Q: A tryptophan on one of the target's strands lies against a leucine of a 68-residue helical minibinder. The target is a Heparinase II/III-like C-terminal domain-containing protein from Devosia.

Target sequence: MRFGDSVVIADSGLQQPKGFDGDAHAGALGFEFSHGSALIVGSCGPAPADMPESKPLFRQALAHSSATIDAEDAVPPAGKSGAITLESAEHTLSMATLGYAKRFGVEIERRLTLLAEGTTLVGQDRIVVTGKPQGVLAVRFHLAPGIKVRPTLGENIARLVLPNGSVWSFLWEGARFHDEDSVRQSAYLGFHRTRQLVLEADVVEGGEIAWIFTKDQ

Starting binder: MFSVEAVLRLLINSLIKYVEKYKKTKDEEYKRKIKKFYKIFLELMKKNGVDPSYYKEILYLVYEVIKN

Predicted starting complex, target first:
Amino acid sequence: MRFGDSVVIADSGLQQPKGFDGDAHAGALGFEFSHGSALIVGSCGPAPADMPESKPLFRQALAHSSATIDAEDAVPPAGKSGAITLESAEHTLSMATLGYAKRFGVEIERRLTLLAEGTTLVGQDRIVVTGKPQGVLAVRFHLAPGIKVRPTLGENIARLVLPNGSVWSFLWEGARFHDEDSVRQSAYLGFHRTRQLVLEADVVEGGEIAWIFTKDQ
Amino acid sequence: MFSVEAVLRLLINSLIKYVEKYKKTKDEEYKRKIKKFYKIFLELMKKNGVDPSYYKEILYLVYEVIKN
Repeated sequence: MRFGDSVVIADSGLQQPKGFDGDAHAGALGFEFSHGSALIVGSCGPAPADMPESKPLFRQALAHSSATIDAEDAVPPAGKSGAITLESAEHTLSMATLGYAKRFGVEIERRLTLLAEGTTLVGQDRIVVTGKPQGVLAVRFHLAPGIKVRPTLGENIARLVLPNGSVWSFLWEGARFHDEDSVRQSAYLGFHRTRQLVLEADVVEGGEIAWIFTKDQ
Repeated sequence: MFSVEAVLRLLINSLIKYVEKYKKTKDEEYKRKIKKFYKIFLELMKKNGVDPSYYKEILYLVYEVIKN
């Protein structure tokens, strides 16, 4: 979906473009987000062509900006896709995965909304109880290389300084926050170090994680 | 069905914080943040059919800061 200079790409995992080897389950709720020419949220990139044995690592849910329970890949029921589109409108996309229901007693739903001429992306990751809920939901955001993360102590906000000089704020509610190391692989230039943002919540409590990327002035 | 309540609560908490910081410091950076978050708050309510009267107190508080 597009709004202003912003593009959000959310993939069902039923179609895998050449050079994008994401697992269908991992891509079910995965997304990428860019503003202008700047990538903000991406993935770990494709597996290196000279290391084909690494493809499972780059296909796993953790290598994508997706939602996982207990760091496991989604496993959809036999004969079903990894993702279901719930809503598709001009600036809003909602999707769900059944791939955690058997093991963890829940479905995960994601809604992505572009606002303010694309200068704001709102996300909601909702826990839908379908059985006996258990585990830890983790929502991950693999940042483009060169973005610096500056959390504010005691507040649910982190400042993101992009290489082009733009500054964005990341805000959240309903989760524990941390950032940690990540990588992005490119076919020619190899690995680049980056960061990822992580939001965690106990599945047994239900509810949702709300989060916002917004461009500062 | 998605509810926007968690997102609206996040925005309200941020707005209250920035209003307090603006009143204490008069730093125009906080007023600009208030204006941005107020715009997002209104757009989100409109898109989701939320009645603004449920939030009239926070809307009034914010409007008094940014009307100038």

How do they meet?

A: Binder helices 1 and 2 rest on the target's strands and adjoining loops. All structures and binding outcomes here are computed, not measured. Positions up to 68 refer to the binder, and higher ones to the target.

Q: The first candidate combines M1Y, S3K, V7F and I40H. In the opening loop, M1 grazes R126 and S3 has a backbone hydrogen bond with Q124. V7 in helix 1 contacts V122 and Q124, and I40 in helix 2 meets T120. What happens?

A: It is far inferior to the start by the score, with no reliable pose. Larger side chains may crowd the strands, but no single mutation can be blamed.

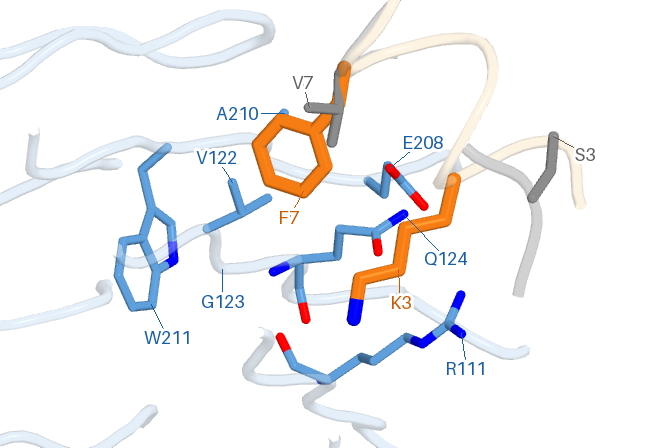
V7F and S3K, laid onto the earlier pose near target V122 and Q124, with old side chains gray, new ones orange and target residues blue. The close-ups each come from a single predicted structure, whose polar contacts are dashed; only those that persist from model to model count as bonds in the text.

Q: What about F2I? F2 lies against S94, E109, R110, R111, Q124 and R126.

A: It is predicted to improve binding and becomes the current lead. I2 has no consistent contact, but V4 gains R111 and L10 gains W211. Removing the ring may let helix 1 settle better.

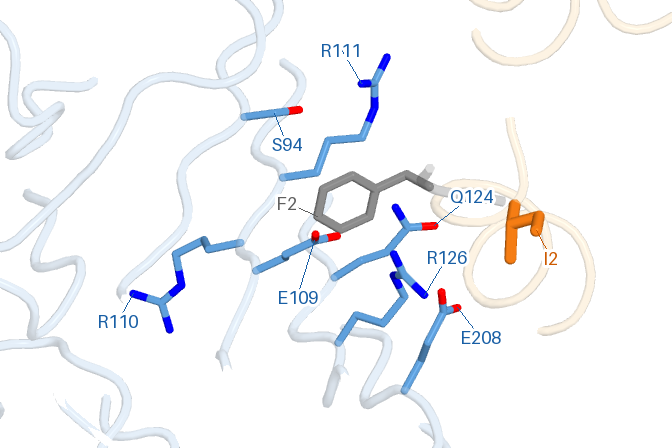
F2I beside target E109, R111, Q124 and R126.

Q: Next come L10H, R32Y, L44W and N48D. L10 in helix 1 sits among W172, E173, A210, W211 and I212. In helix 2, R32 hydrogen-bonds to Q217 and N48 to R111, while L44 touches T113 and L115.

A: They are predicted to impair binding greatly, and the binder's placement becomes uncertain. Polar histidine may suit L10's largely hydrophobic site poorly, though its effect is not isolated.

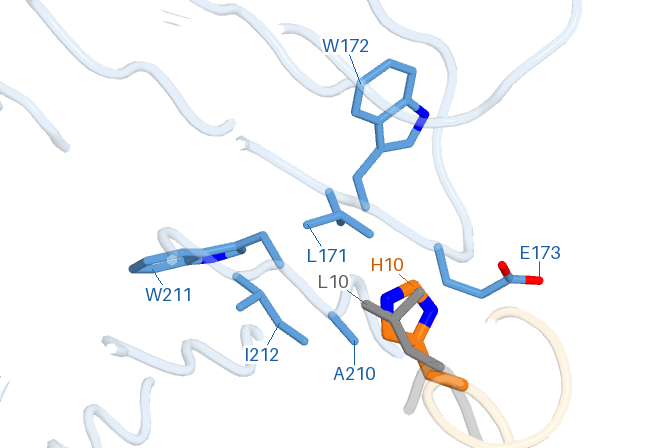
L10H among target W172, A210 and I212.

Q: And I2Y, where isoleucine has no regular partner?

A: That candidate is inferior by the score. Y2 only brushes R126, and V4 loses R111. Like phenylalanine, tyrosine may be too bulky here.

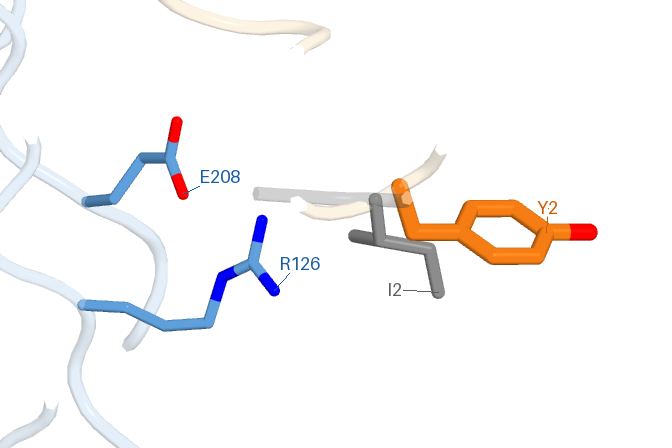
I2Y near target R126 and E208.

Q: A6 in helix 1 touches E208. What does A6L do?

A: Predicted binding stays about the same, so A6 remains. Leucine also reaches E173, I209 and A210, but contacts lost at V4, V7 and L10 may offset that.

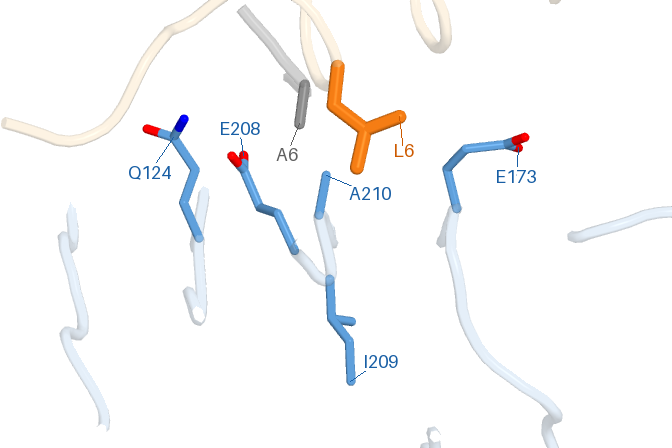
A6L near target E173, E208 and A210.

Q: What of V7A, I40V, K47L and V62S? V7 meets V122 and Q124, and I40 meets T120. K47 in helix 2 hydrogen-bonds to H91 and touches L115, while V62 in helix 3 has no lasting target contact.

A: This candidate is superior by the score and becomes the current lead. A7 keeps Q124, V40 adds L115, L47 skims T92, T113 and L115, and S62 stays off the interface. Smaller side chains at 7 and 40 may allow a closer fit, but the credit belongs to the set.

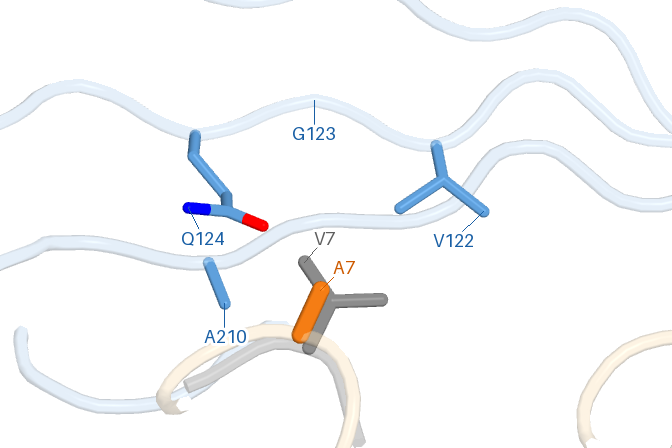
V7A facing target V122 and Q124.

Q: How about M1Q, L11Y, Y18R and L47E? In helix 1, L11 rests on I212 and Y18 grazes I157 and L171. M1 brushes E87 and R126, and L47 has those light contacts.

A: The combination is predicted to weaken binding sharply, leaving no dependable pose. Tyrosine could crowd I212, or the new charges could sit badly beside hydrophobic residues.

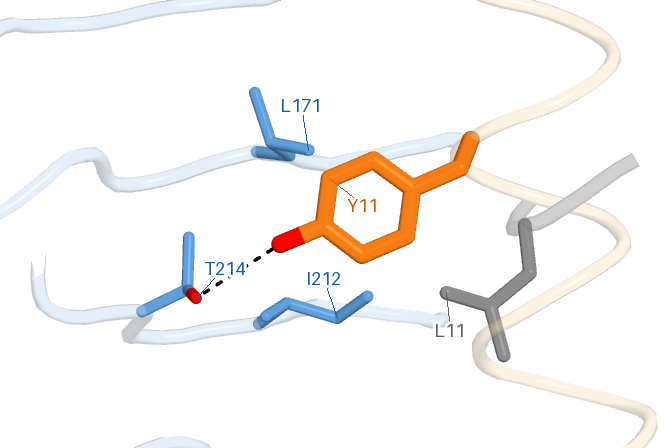
L11Y near target L171, I212 and T214.

Q: N13 in helix 1 hydrogen-bonds to E173. What follows from N13K?

A: The score is essentially unchanged, and N13 stays. Lysine forms a salt bridge with E173, perhaps just trading one polar interaction for a comparable one.

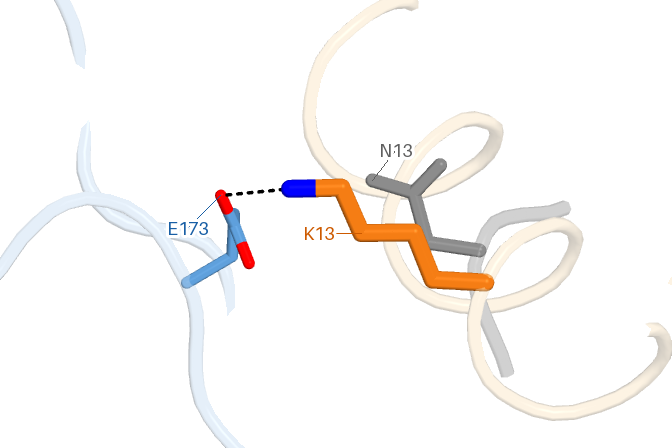
N13K beside target E173.

Q: And V4T, where the helix 1 valine lightly touches R111 and Q124?

A: It is about level with the current lead and is not kept. Threonine makes the same faint contacts, suggesting a peripheral position, although A6 and A7 gain backbone hydrogen bonds.

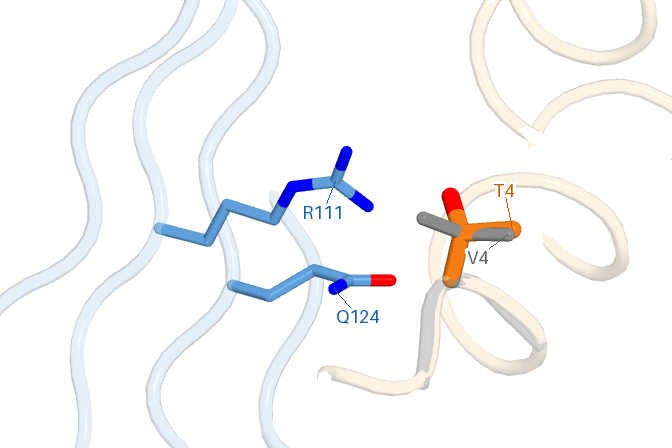
V4T near target R111 and Q124.

Q: Next are I2L, L10H, K33R and E43Q. I2 now contacts L86, E109 and R111, and L10's site includes L171. In helix 2, K33 grazes S169 and D216, while E43 hydrogen-bonds to the A116 backbone near the like-charged E117.

A: This candidate is far inferior by the score and cannot be placed reliably. L10H is again a suspect, but again has company.

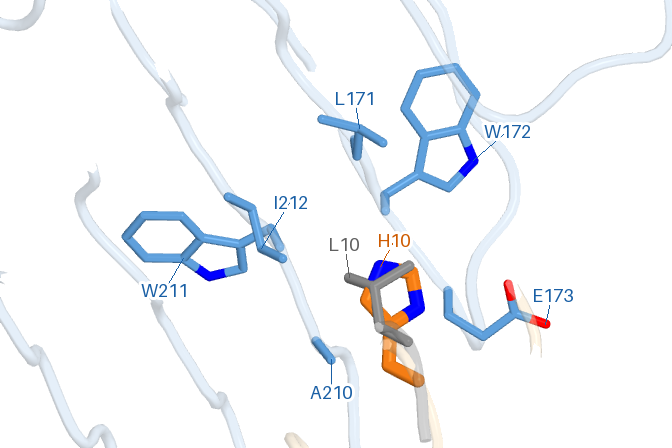
L10H with target L171, W172 and W211.

Q: What does L10I alone do in that site?

A: Predicted binding hardly moves, so L10 stays. Isoleucine retains leucine's partners except W211, suggesting that a similarly sized aliphatic residue fits.

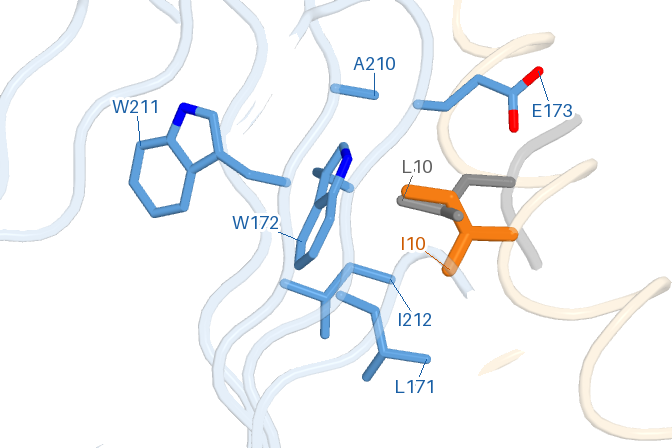
L10I among target L171, W172 and I212.

Q: K36 in helix 2 hydrogen-bonds to T119 and the K215 backbone. What about K36S?

A: It is predicted to weaken binding greatly. Serine merely grazes T214, and I2 loses a backbone hydrogen bond with R111. Lysine's bonds probably anchor helix 2, and serine is too short to replace them.

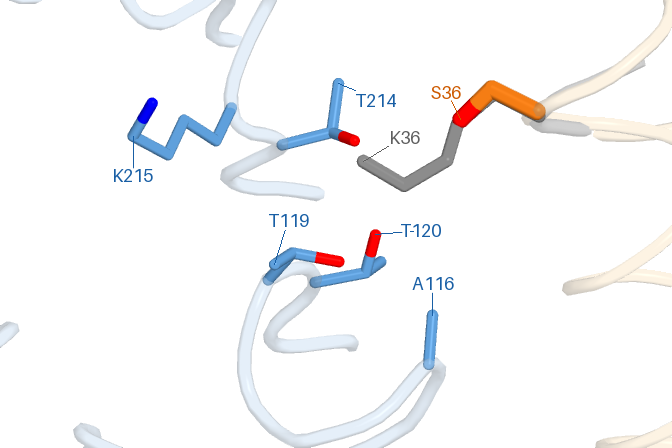
K36S near target T119, T214 and K215.

Q: One turn along, K39 touches A116 and forms a salt bridge with E117. And K39Q?

A: It scores about the same and is not adopted. Glutamine keeps A116 and hydrogen-bonds to E117, so the charge seems dispensable.

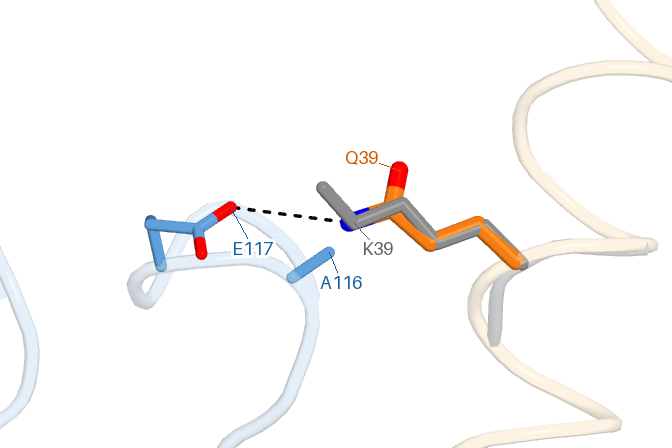
K39Q beside target A116 and E117.

Q: How do M1S and F37L fare? M1 brushes E87 and R126, and F37 in helix 2 lies on L171 and T214.

A: The pair is predicted to strengthen binding, and this becomes the current lead. S1 makes a backbone hydrogen bond with R126, L37 keeps L171, and K33 gains a hydrogen bond to S169. Either mutation could be helping the binder settle.

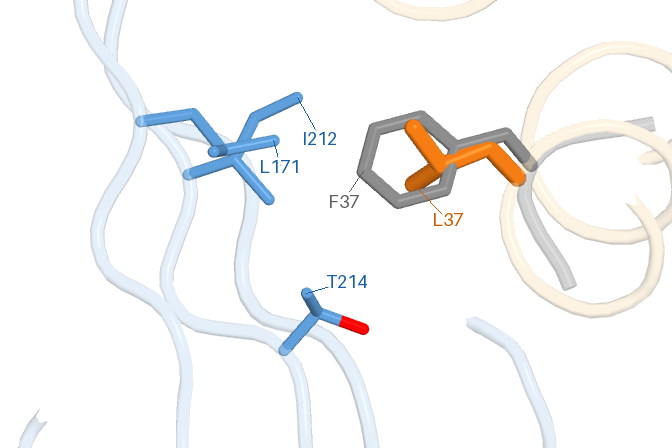
F37L near target L171 and T214.

Q: What about I2L, R9F, L10M and L44V? I2 contacts E109, R110, R111 and Q124, and R9 in helix 1 grazes E173. L10 occupies its site by W172, and L44 meets L115.

A: They are predicted to impair binding severely, with no trustworthy pose. Reshaping several packing residues at once may spoil the fit, but the cause is unresolved.

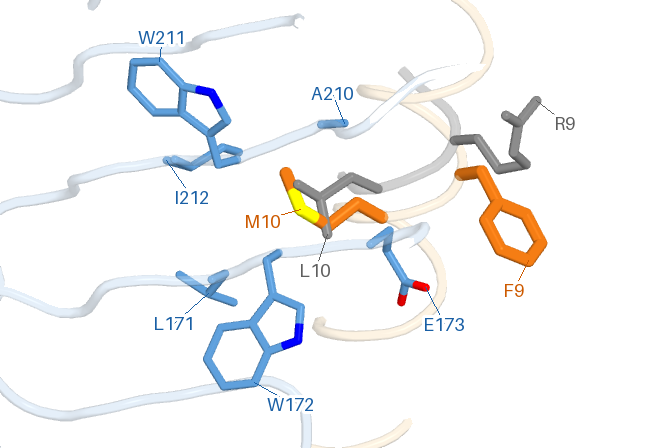
L10M and R9F near target W172, E173 and I212.

Q: L47 only skims T113 and L115. What does L47A do?

A: It is inferior by the score. Alanine makes no consistent contact, so even light hydrophobic cover may count here.

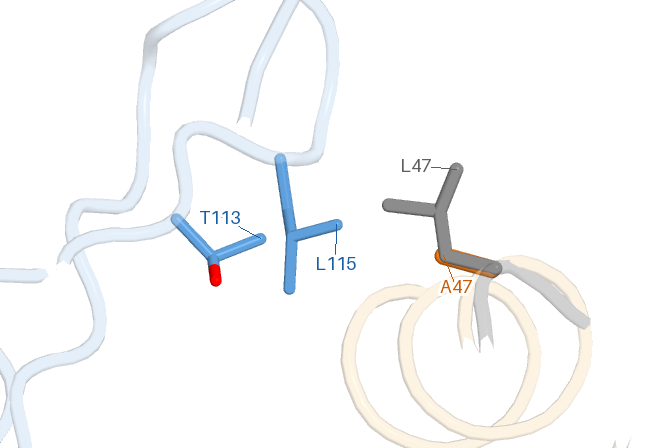
L47A opposite target T113 and L115.

Q: And R9K, at that glancing contact with E173?

A: Predicted binding is much the same, and R9 remains. Lysine touches E173 just as lightly, which fits a conservative swap at the edge.

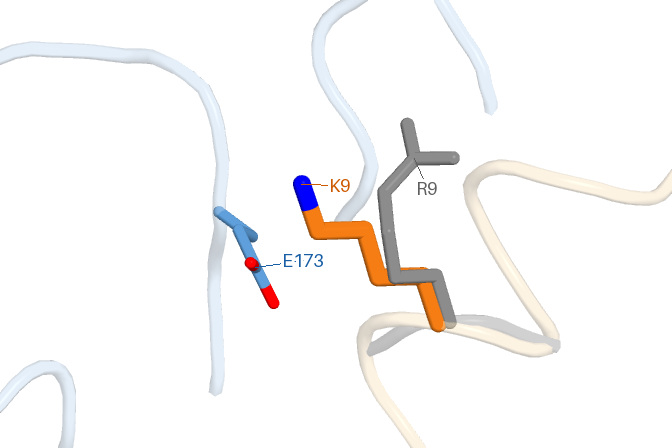
R9K beside target E173.

Q: What of A7M with N48W? A7 rests on Q124, and N48 hydrogen-bonds to R111.

A: The candidate is far inferior by the score. M7 reaches V122, A210 and I212, while W48 lies on R111 and Q124 without the hydrogen bond. I2 loses some packing and N13 its bond to E173. Added bulk may displace the binder, though the two effects cannot be separated.

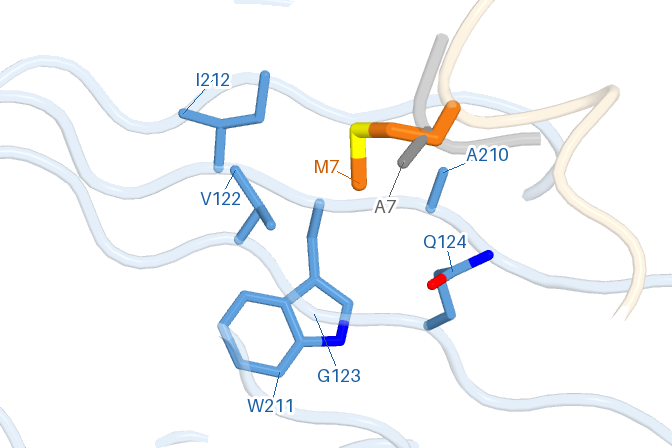
A7M near target V122, A210 and I212.

Q: Which design comes out best overall?

A: The one carrying M1S, F2I, V7A, F37L, I40V, K47L and V62S. It is far superior to the start by the score, with a confidently predicted interface.

Final binder: SISVEAALRLLINSLIKYVEKYKKTKDEEYKRKIKKLYKVFLELMKLNGVDPSYYKEILYLSYEVIKN

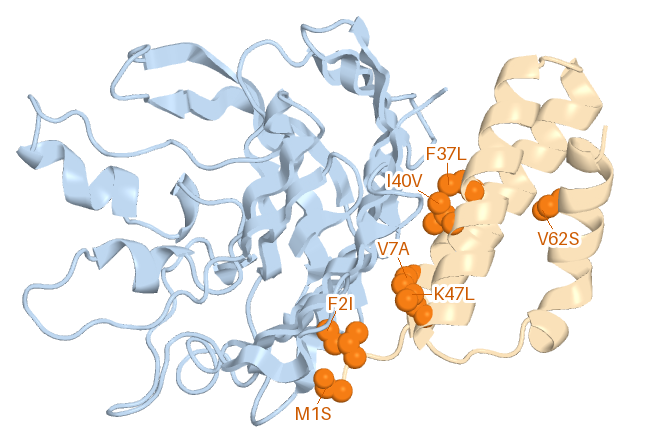
The whole final complex, with the target pale blue, the binder pale orange and side chains that differ from the start as orange spheres.

Q: What does this target want from a binder?

A: The predictions favor leucine or isoleucine at binder position 10, against target L171, W172 and I212, and lysine at 36, reaching T119 and the K215 backbone. They prefer isoleucine to an aromatic residue at 2, and leucine to alanine at 47. Compact A7, L37 and V40 are favored too, though only as parts of combinations. The modelled interface also retains L11 on I212, L44 on L115 and the N48 hydrogen bond to R111, while positions 4, 9, 13 and 39 tolerate the polar swaps tried.

The predictions argue against shortening K36 to serine and, less certainly because other mutations come along, against histidine at 10 or bulky residues at 7 and 48.